# Antibody substitutions at the surface of an FHA domain

A tyrosine on a strand of the target, an FHA domain-containing protein from Saccharomycetaceae, sits against two heavy-chain loops of the starting antibody Fv. Aspartates and nonpolar side chains make up much of the surrounding site. All structures described here, and every gain, loss or neutral effect, are computed rather than measured.

Target sequence: MKNSVLPQKRYRLTILPDFRPSGLLELESNNKEDILLKHVEPADACEPNTFYAKTSVGQRPLYKLMKYRDDSLVQEFELMDKSSYIVGRASGETVVADIPIEEDTCSKQHCVIQFRQQRDQLKVYLIDLESSNKTTLNGDEIPSSHYVQLHPGDVISSLDSQYDLVFVNS

Starting Fv: VH: EVQLQESGPGLVKPSETLSLTCTVSGFSLNRYAVSWVRQPPGKGLEWLGVMFIADFPLYNSVFKSRLTISKDNSKNQVSLKLSSVTAADTAVYYCARNMKGTRIIEYWGQGTLVTVSS VL: DIVLTQSPDSLAVSLGERATINCRASESLERFGTNQLHWFQQKPGQPPKLLIYRASTRASGIPDRFSGSGSRTDFTLTISSLQAEDVAVYYCHQTREYPQTFGGGTKVEIK

Numbering is sequential along each chain, rather than by an antibody scheme. HC and LC mark the binder's heavy and light chains; residues without either label belong to the target, including that tyrosine, Tyr68. Each mutant is built on and compared with the current lead, initially the starting Fv.

## LC Gln36His

LC Gln36His leaves predicted binding about the same and is not retained. Histidine preserves this CDR-L1 position's hydrogen bond to Asp140, suggesting that either polar side chain serves, although the bond from LC Thr34 disappears.

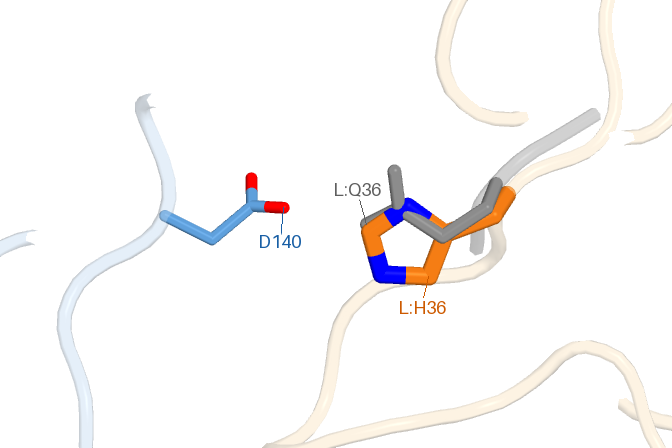
LC Gln36His beside Asp140, with the old side chain gray, the new one orange and target residues blue. In every panel, a dashed line is a polar contact in that particular model; the discussion ignores those that don't recur across predictions.

## HC Ile53Val/LC Phe32Lys

HC Ile53Val/LC Phe32Lys is a much poorer predicted binder, with no reliable placement on the target. In the lead, HC Ile53 (CDR-H2) rests against Tyr68 and Val166, while LC Phe32 (CDR-L1) covers Leu137, Ile142, Pro143 and Val148. Shortening the first or charging the second could disrupt nonpolar packing.

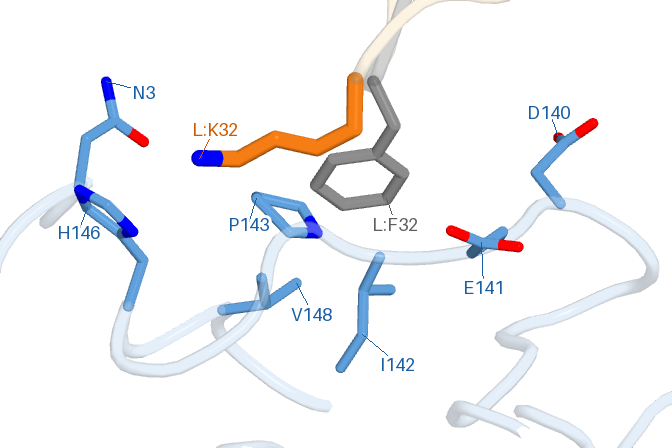
LC Phe32Lys, overlaid on the earlier pose, near Ile142, Pro143 and Val148.

## HC Arg31Tyr

A large predicted loss follows HC Arg31Tyr, and the complex cannot be modelled with confidence. The CDR-H1 arginine forms salt bridges with Asp71 and Asp164 and hydrogen-bonds to the Asp70 backbone. A neutral ring probably cannot replace its charge among these aspartates.

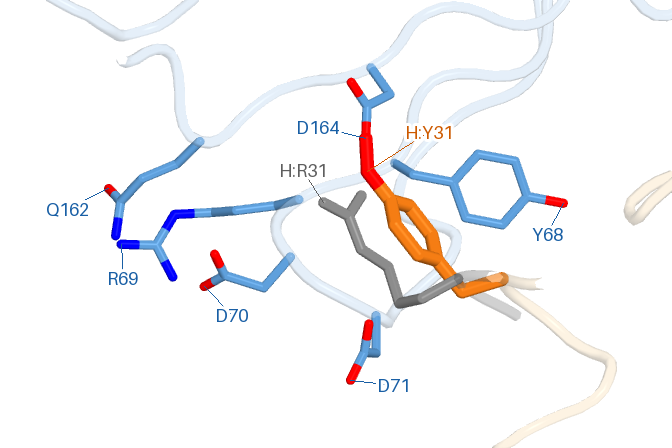
HC Arg31Tyr with Asp70, Asp71 and Asp164.

## HC Gly101His/LC Phe32Arg

HC Gly101His/LC Phe32Arg also gives a large predicted loss, leaving the binding orientation uncertain. The CDR-H3 glycine only grazes Asn138, Gly139 and Val155. Arginine brings charge to the nonpolar patch beneath LC Phe32, a plausible liability that cannot be separated from the histidine's effect.

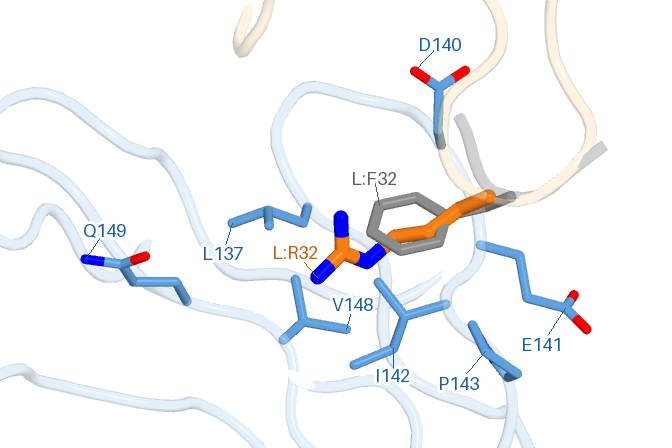
LC Phe32Arg, overlaid on the earlier pose, near Leu137, Ile142, Pro143 and Val148.

## HC Ala54Tyr

With HC Ala54Tyr, predicted binding is far poorer and no dependable pose emerges. The CDR-H2 alanine fits against Met66 and Val166, where there is probably too little room for a ring.

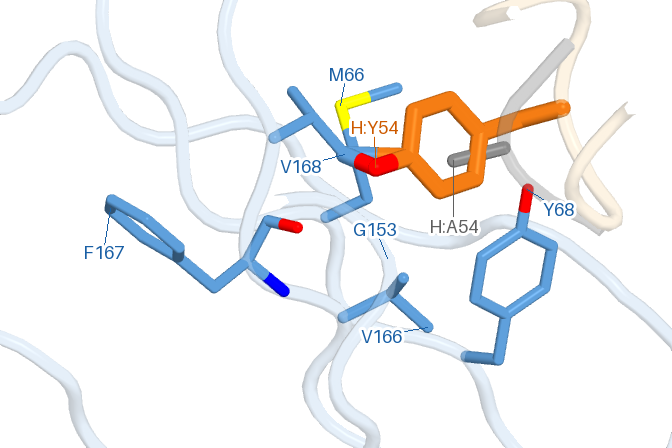
HC Ala54Tyr with Met66, Tyr68 and Val166.

## HC Asp55Thr/Lys100Arg

HC Asp55Thr/Lys100Arg is a better predicted binder and becomes the current lead. In CDR-H3, lysine only brushes Asp164, whereas arginine forms a salt bridge with it and hydrogen-bonds to the Ser161 backbone. HC position 55 (CDR-H2) makes no consistent contact either way, but losing its negative charge may help near an acidic site, so neither substitution takes sole credit.

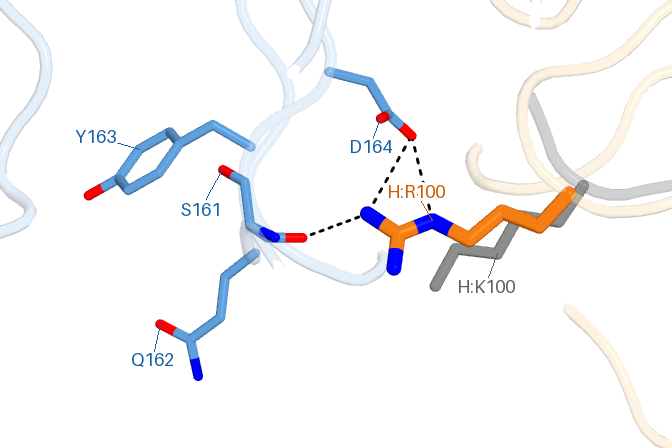
HC Lys100Arg with Ser161 and Asp164.

## LC Phe32Pro

LC Phe32Pro produces a large predicted loss. Proline keeps contact with Pro143 but no longer reaches Leu137, Ile142 or Val148. Nonpolar character alone thus seems insufficient without the ring's breadth, although proline may also constrain the loop.

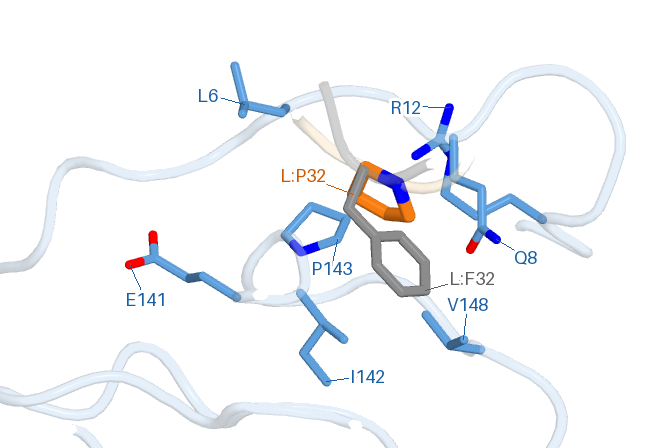
LC Phe32Pro with Ile142, Pro143 and Val148.

## HC Ile53Ser

The HC Ile53Ser mutant is a far poorer predicted binder. Its backbone hydrogen bond to Tyr68 survives, but side-chain packing against Tyr68 and Val166 vanishes, as does the salt bridge from HC Arg100 to Asp164. Isoleucine's nonpolar bulk probably helps seat the neighboring loops.

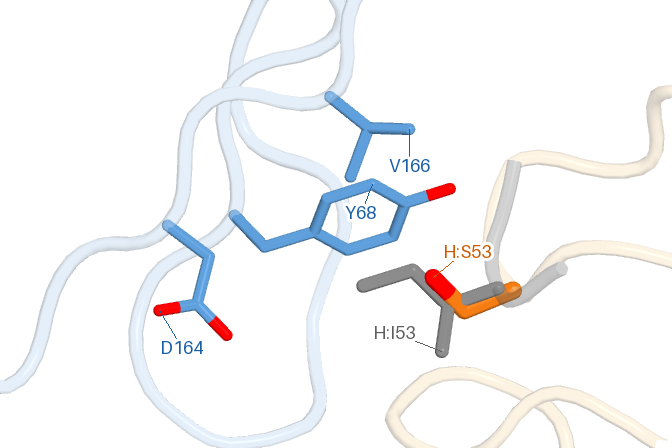
HC Ile53Ser with Tyr68, Asp164 and Val166.

## HC Phe56Ser

For HC Phe56Ser the predicted loss is large, and the model settles on no trustworthy complex. The CDR-H2 phenylalanine lies across Pro152 and Val168, a nonpolar surface that small, polar serine is unlikely to cover.

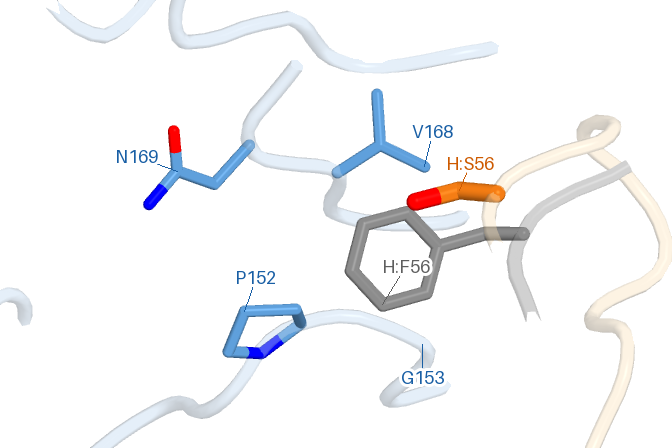
HC Phe56Ser with Pro152 and Val168.

## HC Gly101Arg

HC Gly101Arg yields a predicted gain and is carried forward. Arginine keeps glycine's backbone hydrogen bond with Gly139 and extends along Val155, Ser157 and Asp164. It forms a salt bridge with Asp164 and hydrogen-bonds to Ser157 and the backbones of Ser161 and Tyr163. Its long stem and charged tip appear well matched to this oxygen-rich spot.

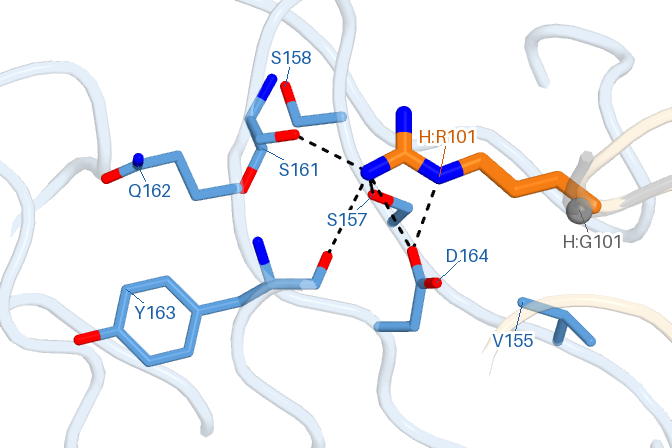
HC Gly101Arg with Val155, Ser157, Ser161, Tyr163 and Asp164.

## LC Thr34Val

LC Thr34Val is essentially neutral in the prediction, so the lead stands. Valine resembles threonine in shape but lacks the hydroxyl that bonds to Asp140, and makes only glancing contact. This CDR-L1 hydrogen bond appears dispensable.

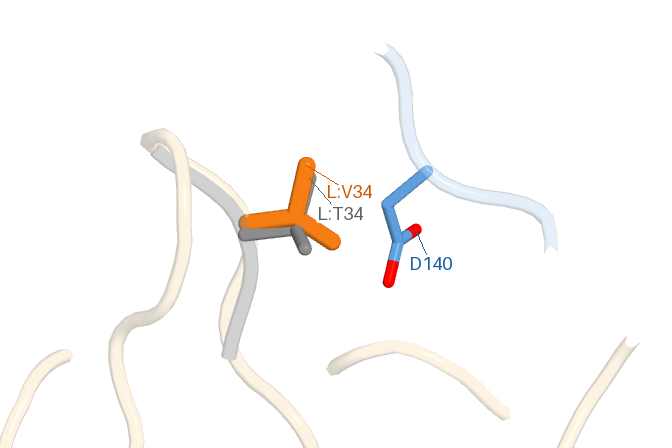
LC Thr34Val beside Asp140.

## HC Arg101Asn/LC Phe32Arg

HC Arg101Asn/LC Phe32Arg is a much poorer predicted binder, without a well-defined pose. Asparagine is too short and neutral to reproduce arginine's network around Asp164, and the light chain loses its ring over Ile142 and Val148. Either change could be responsible.

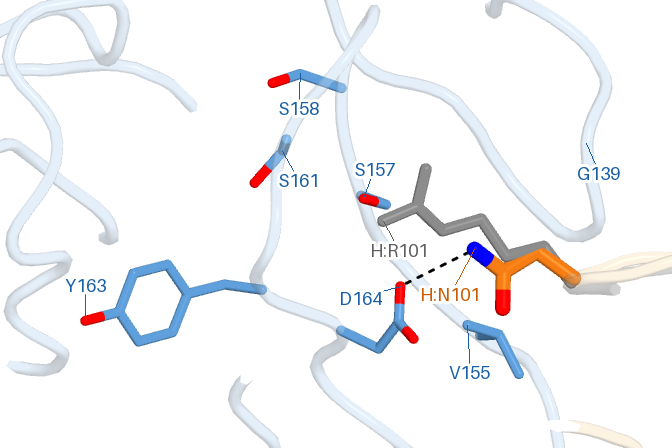
HC Arg101Asn with Val155, Ser157 and Asp164.

## HC Phe52Thr/LC Thr34Val

A predicted gain makes HC Phe52Thr/LC Thr34Val the current lead. In CDR-H2, threonine largely gives up phenylalanine's contact with Gly153, which HC Phe56 now touches; valine again forfeits the bond to Asp140. Because LC Thr34Val alone is neutral, the gain probably comes from HC Phe52Thr or the pairing. The contacts do not clearly explain it.

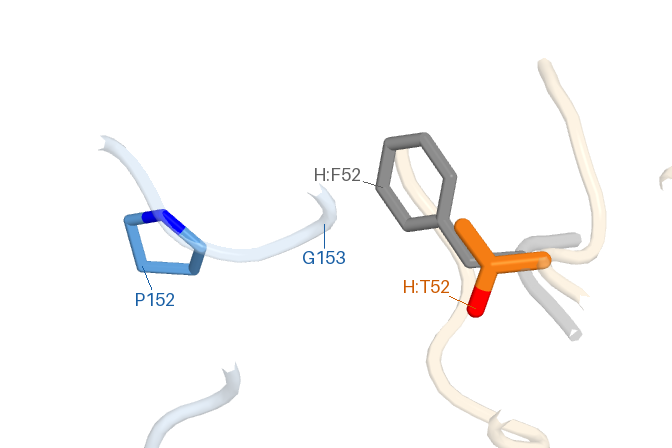
HC Phe52Thr with Pro152 and Gly153.

## HC Ser28Glu/Arg101Trp

HC Ser28Glu/Arg101Trp is a poorer predicted binder. Glutamate keeps serine's CDR-H1 contact with Asp71 but brings like charges together, and HC Arg31 loses its salt bridge there. Tryptophan replaces arginine's network with just a hydrogen bond to Asp164. Both changes plausibly worsen the match to the acidic surface.

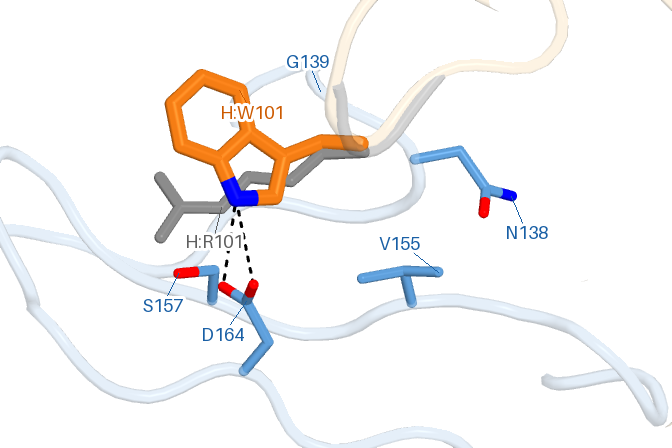
HC Arg101Trp near Val155, Ser157 and Asp164, with the old binder overlaid on the new pose.

## HC Ile53Trp/Arg103Gln

HC Ile53Trp/Arg103Gln brings a large predicted loss. Tryptophan touches Val155 and Asp164 as well as Tyr68 and Val166, but the backbone bond to Tyr68 breaks and the pose shifts, pulling HC Arg101 off Val155. In CDR-H3, glutamine rests against Asn138 instead of forming arginine's salt bridge with Asp154. Crowding and lost charge may both contribute.

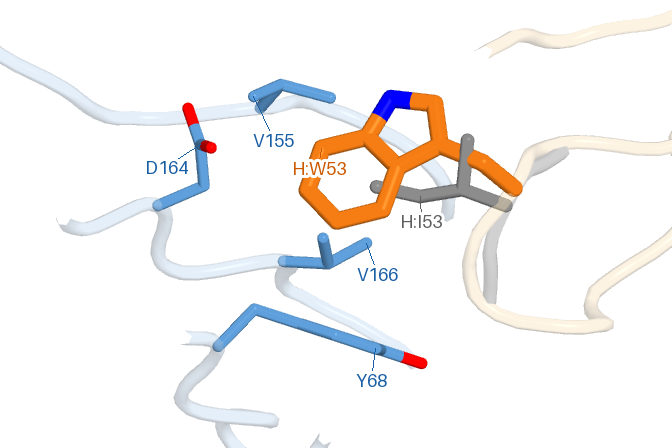
HC Ile53Trp near Tyr68, Val155, Asp164 and Val166, with the old binder overlaid on the new pose.

## HC Arg31Asn/Arg100Asp

Predicted binding is far poorer for HC Arg31Asn/Arg100Asp, and its placement is unresolved. The substitutions remove the arginines paired with Asp71 and Asp164, respectively, and the new aspartate would probably repel Asp164. Their individual costs are unknown.

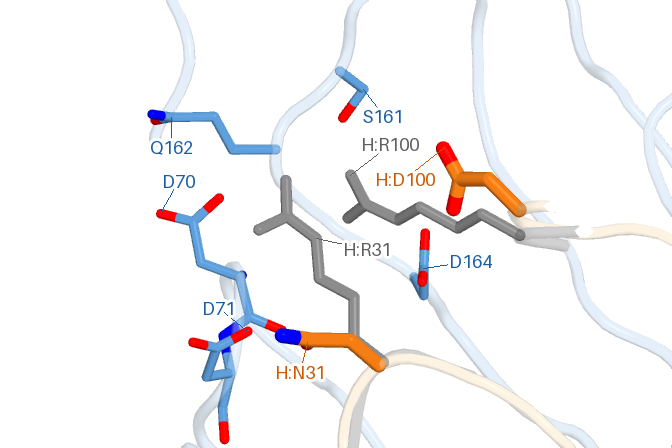
HC Arg31Asn/Arg100Asp, overlaid on the earlier pose, near Asp71 and Asp164.

## HC Phe56Met/LC Arg54Ser

HC Phe56Met/LC Arg54Ser shows no appreciable predicted change and is not adopted. Methionine still covers Pro152 and Val168, exchanging Gly153 for Asn169. In CDR-L2, serine loses arginine's salt bridge with Asp140 and hydrogen bond to the Gly139 backbone. Both substitutions seem tolerated, though their effects could offset each other.

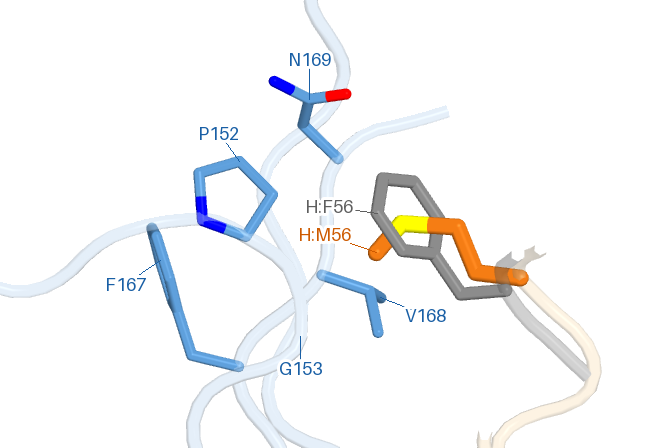
HC Phe56Met with Pro152, Gly153, Val168 and Asn169.

## The final design

The best design carries HC Phe52Thr/Asp55Thr/Lys100Arg/Gly101Arg and LC Thr34Val. It is a far better predicted binder than the starting Fv, with a confidently modelled interface.

Final Fv: VH: EVQLQESGPGLVKPSETLSLTCTVSGFSLNRYAVSWVRQPPGKGLEWLGVMTIATFPLYNSVFKSRLTISKDNSKNQVSLKLSSVTAADTAVYYCARNMRRTRIIEYWGQGTLVTVSS VL: DIVLTQSPDSLAVSLGERATINCRASESLERFGVNQLHWFQQKPGQPPKLLIYRASTRASGIPDRFSGSGSRTDFTLTISSLQAEDVAVYYCHQTREYPQTFGGGTKVEIK

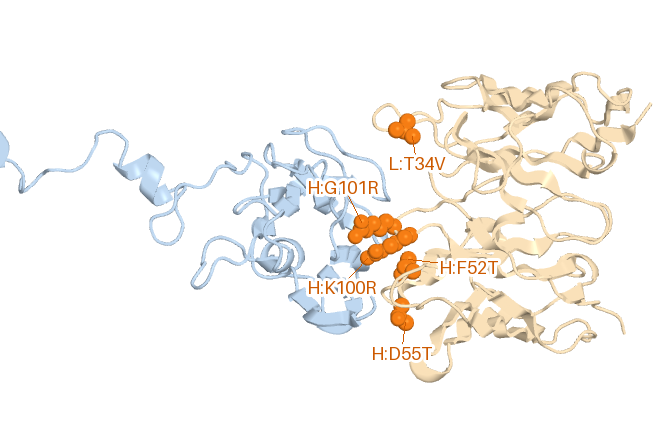
The final complex, with the target pale blue, the binder pale orange and side chains that differ from the start as orange spheres.

## What the target favors

The predictions favor positive charge facing the aspartates, particularly HC Arg31 at Asp71 and HC Arg101 at Asp164. HC Arg100 also pairs with Asp164 and HC Arg103 with Asp154, though neither is tested alone. Removing these arginines or adding acidic residues nearby accompanies predicted losses.

The nonpolar patches favor side chains of fitting size: isoleucine at HC 53 against Tyr68 and Val166, small alanine at HC 54 against Met66, phenylalanine or possibly methionine at HC 56 over Pro152 and Val168, and phenylalanine at LC 32 across Leu137, Ile142, Pro143 and Val148. Threonine appears sufficient at HC 52, and the light-chain contacts with Asp140 tolerate variation. The models argue against bulky rings at HC 54 and perhaps HC 53, and against small or charged replacements for HC Ile53, HC Phe56 and LC Phe32.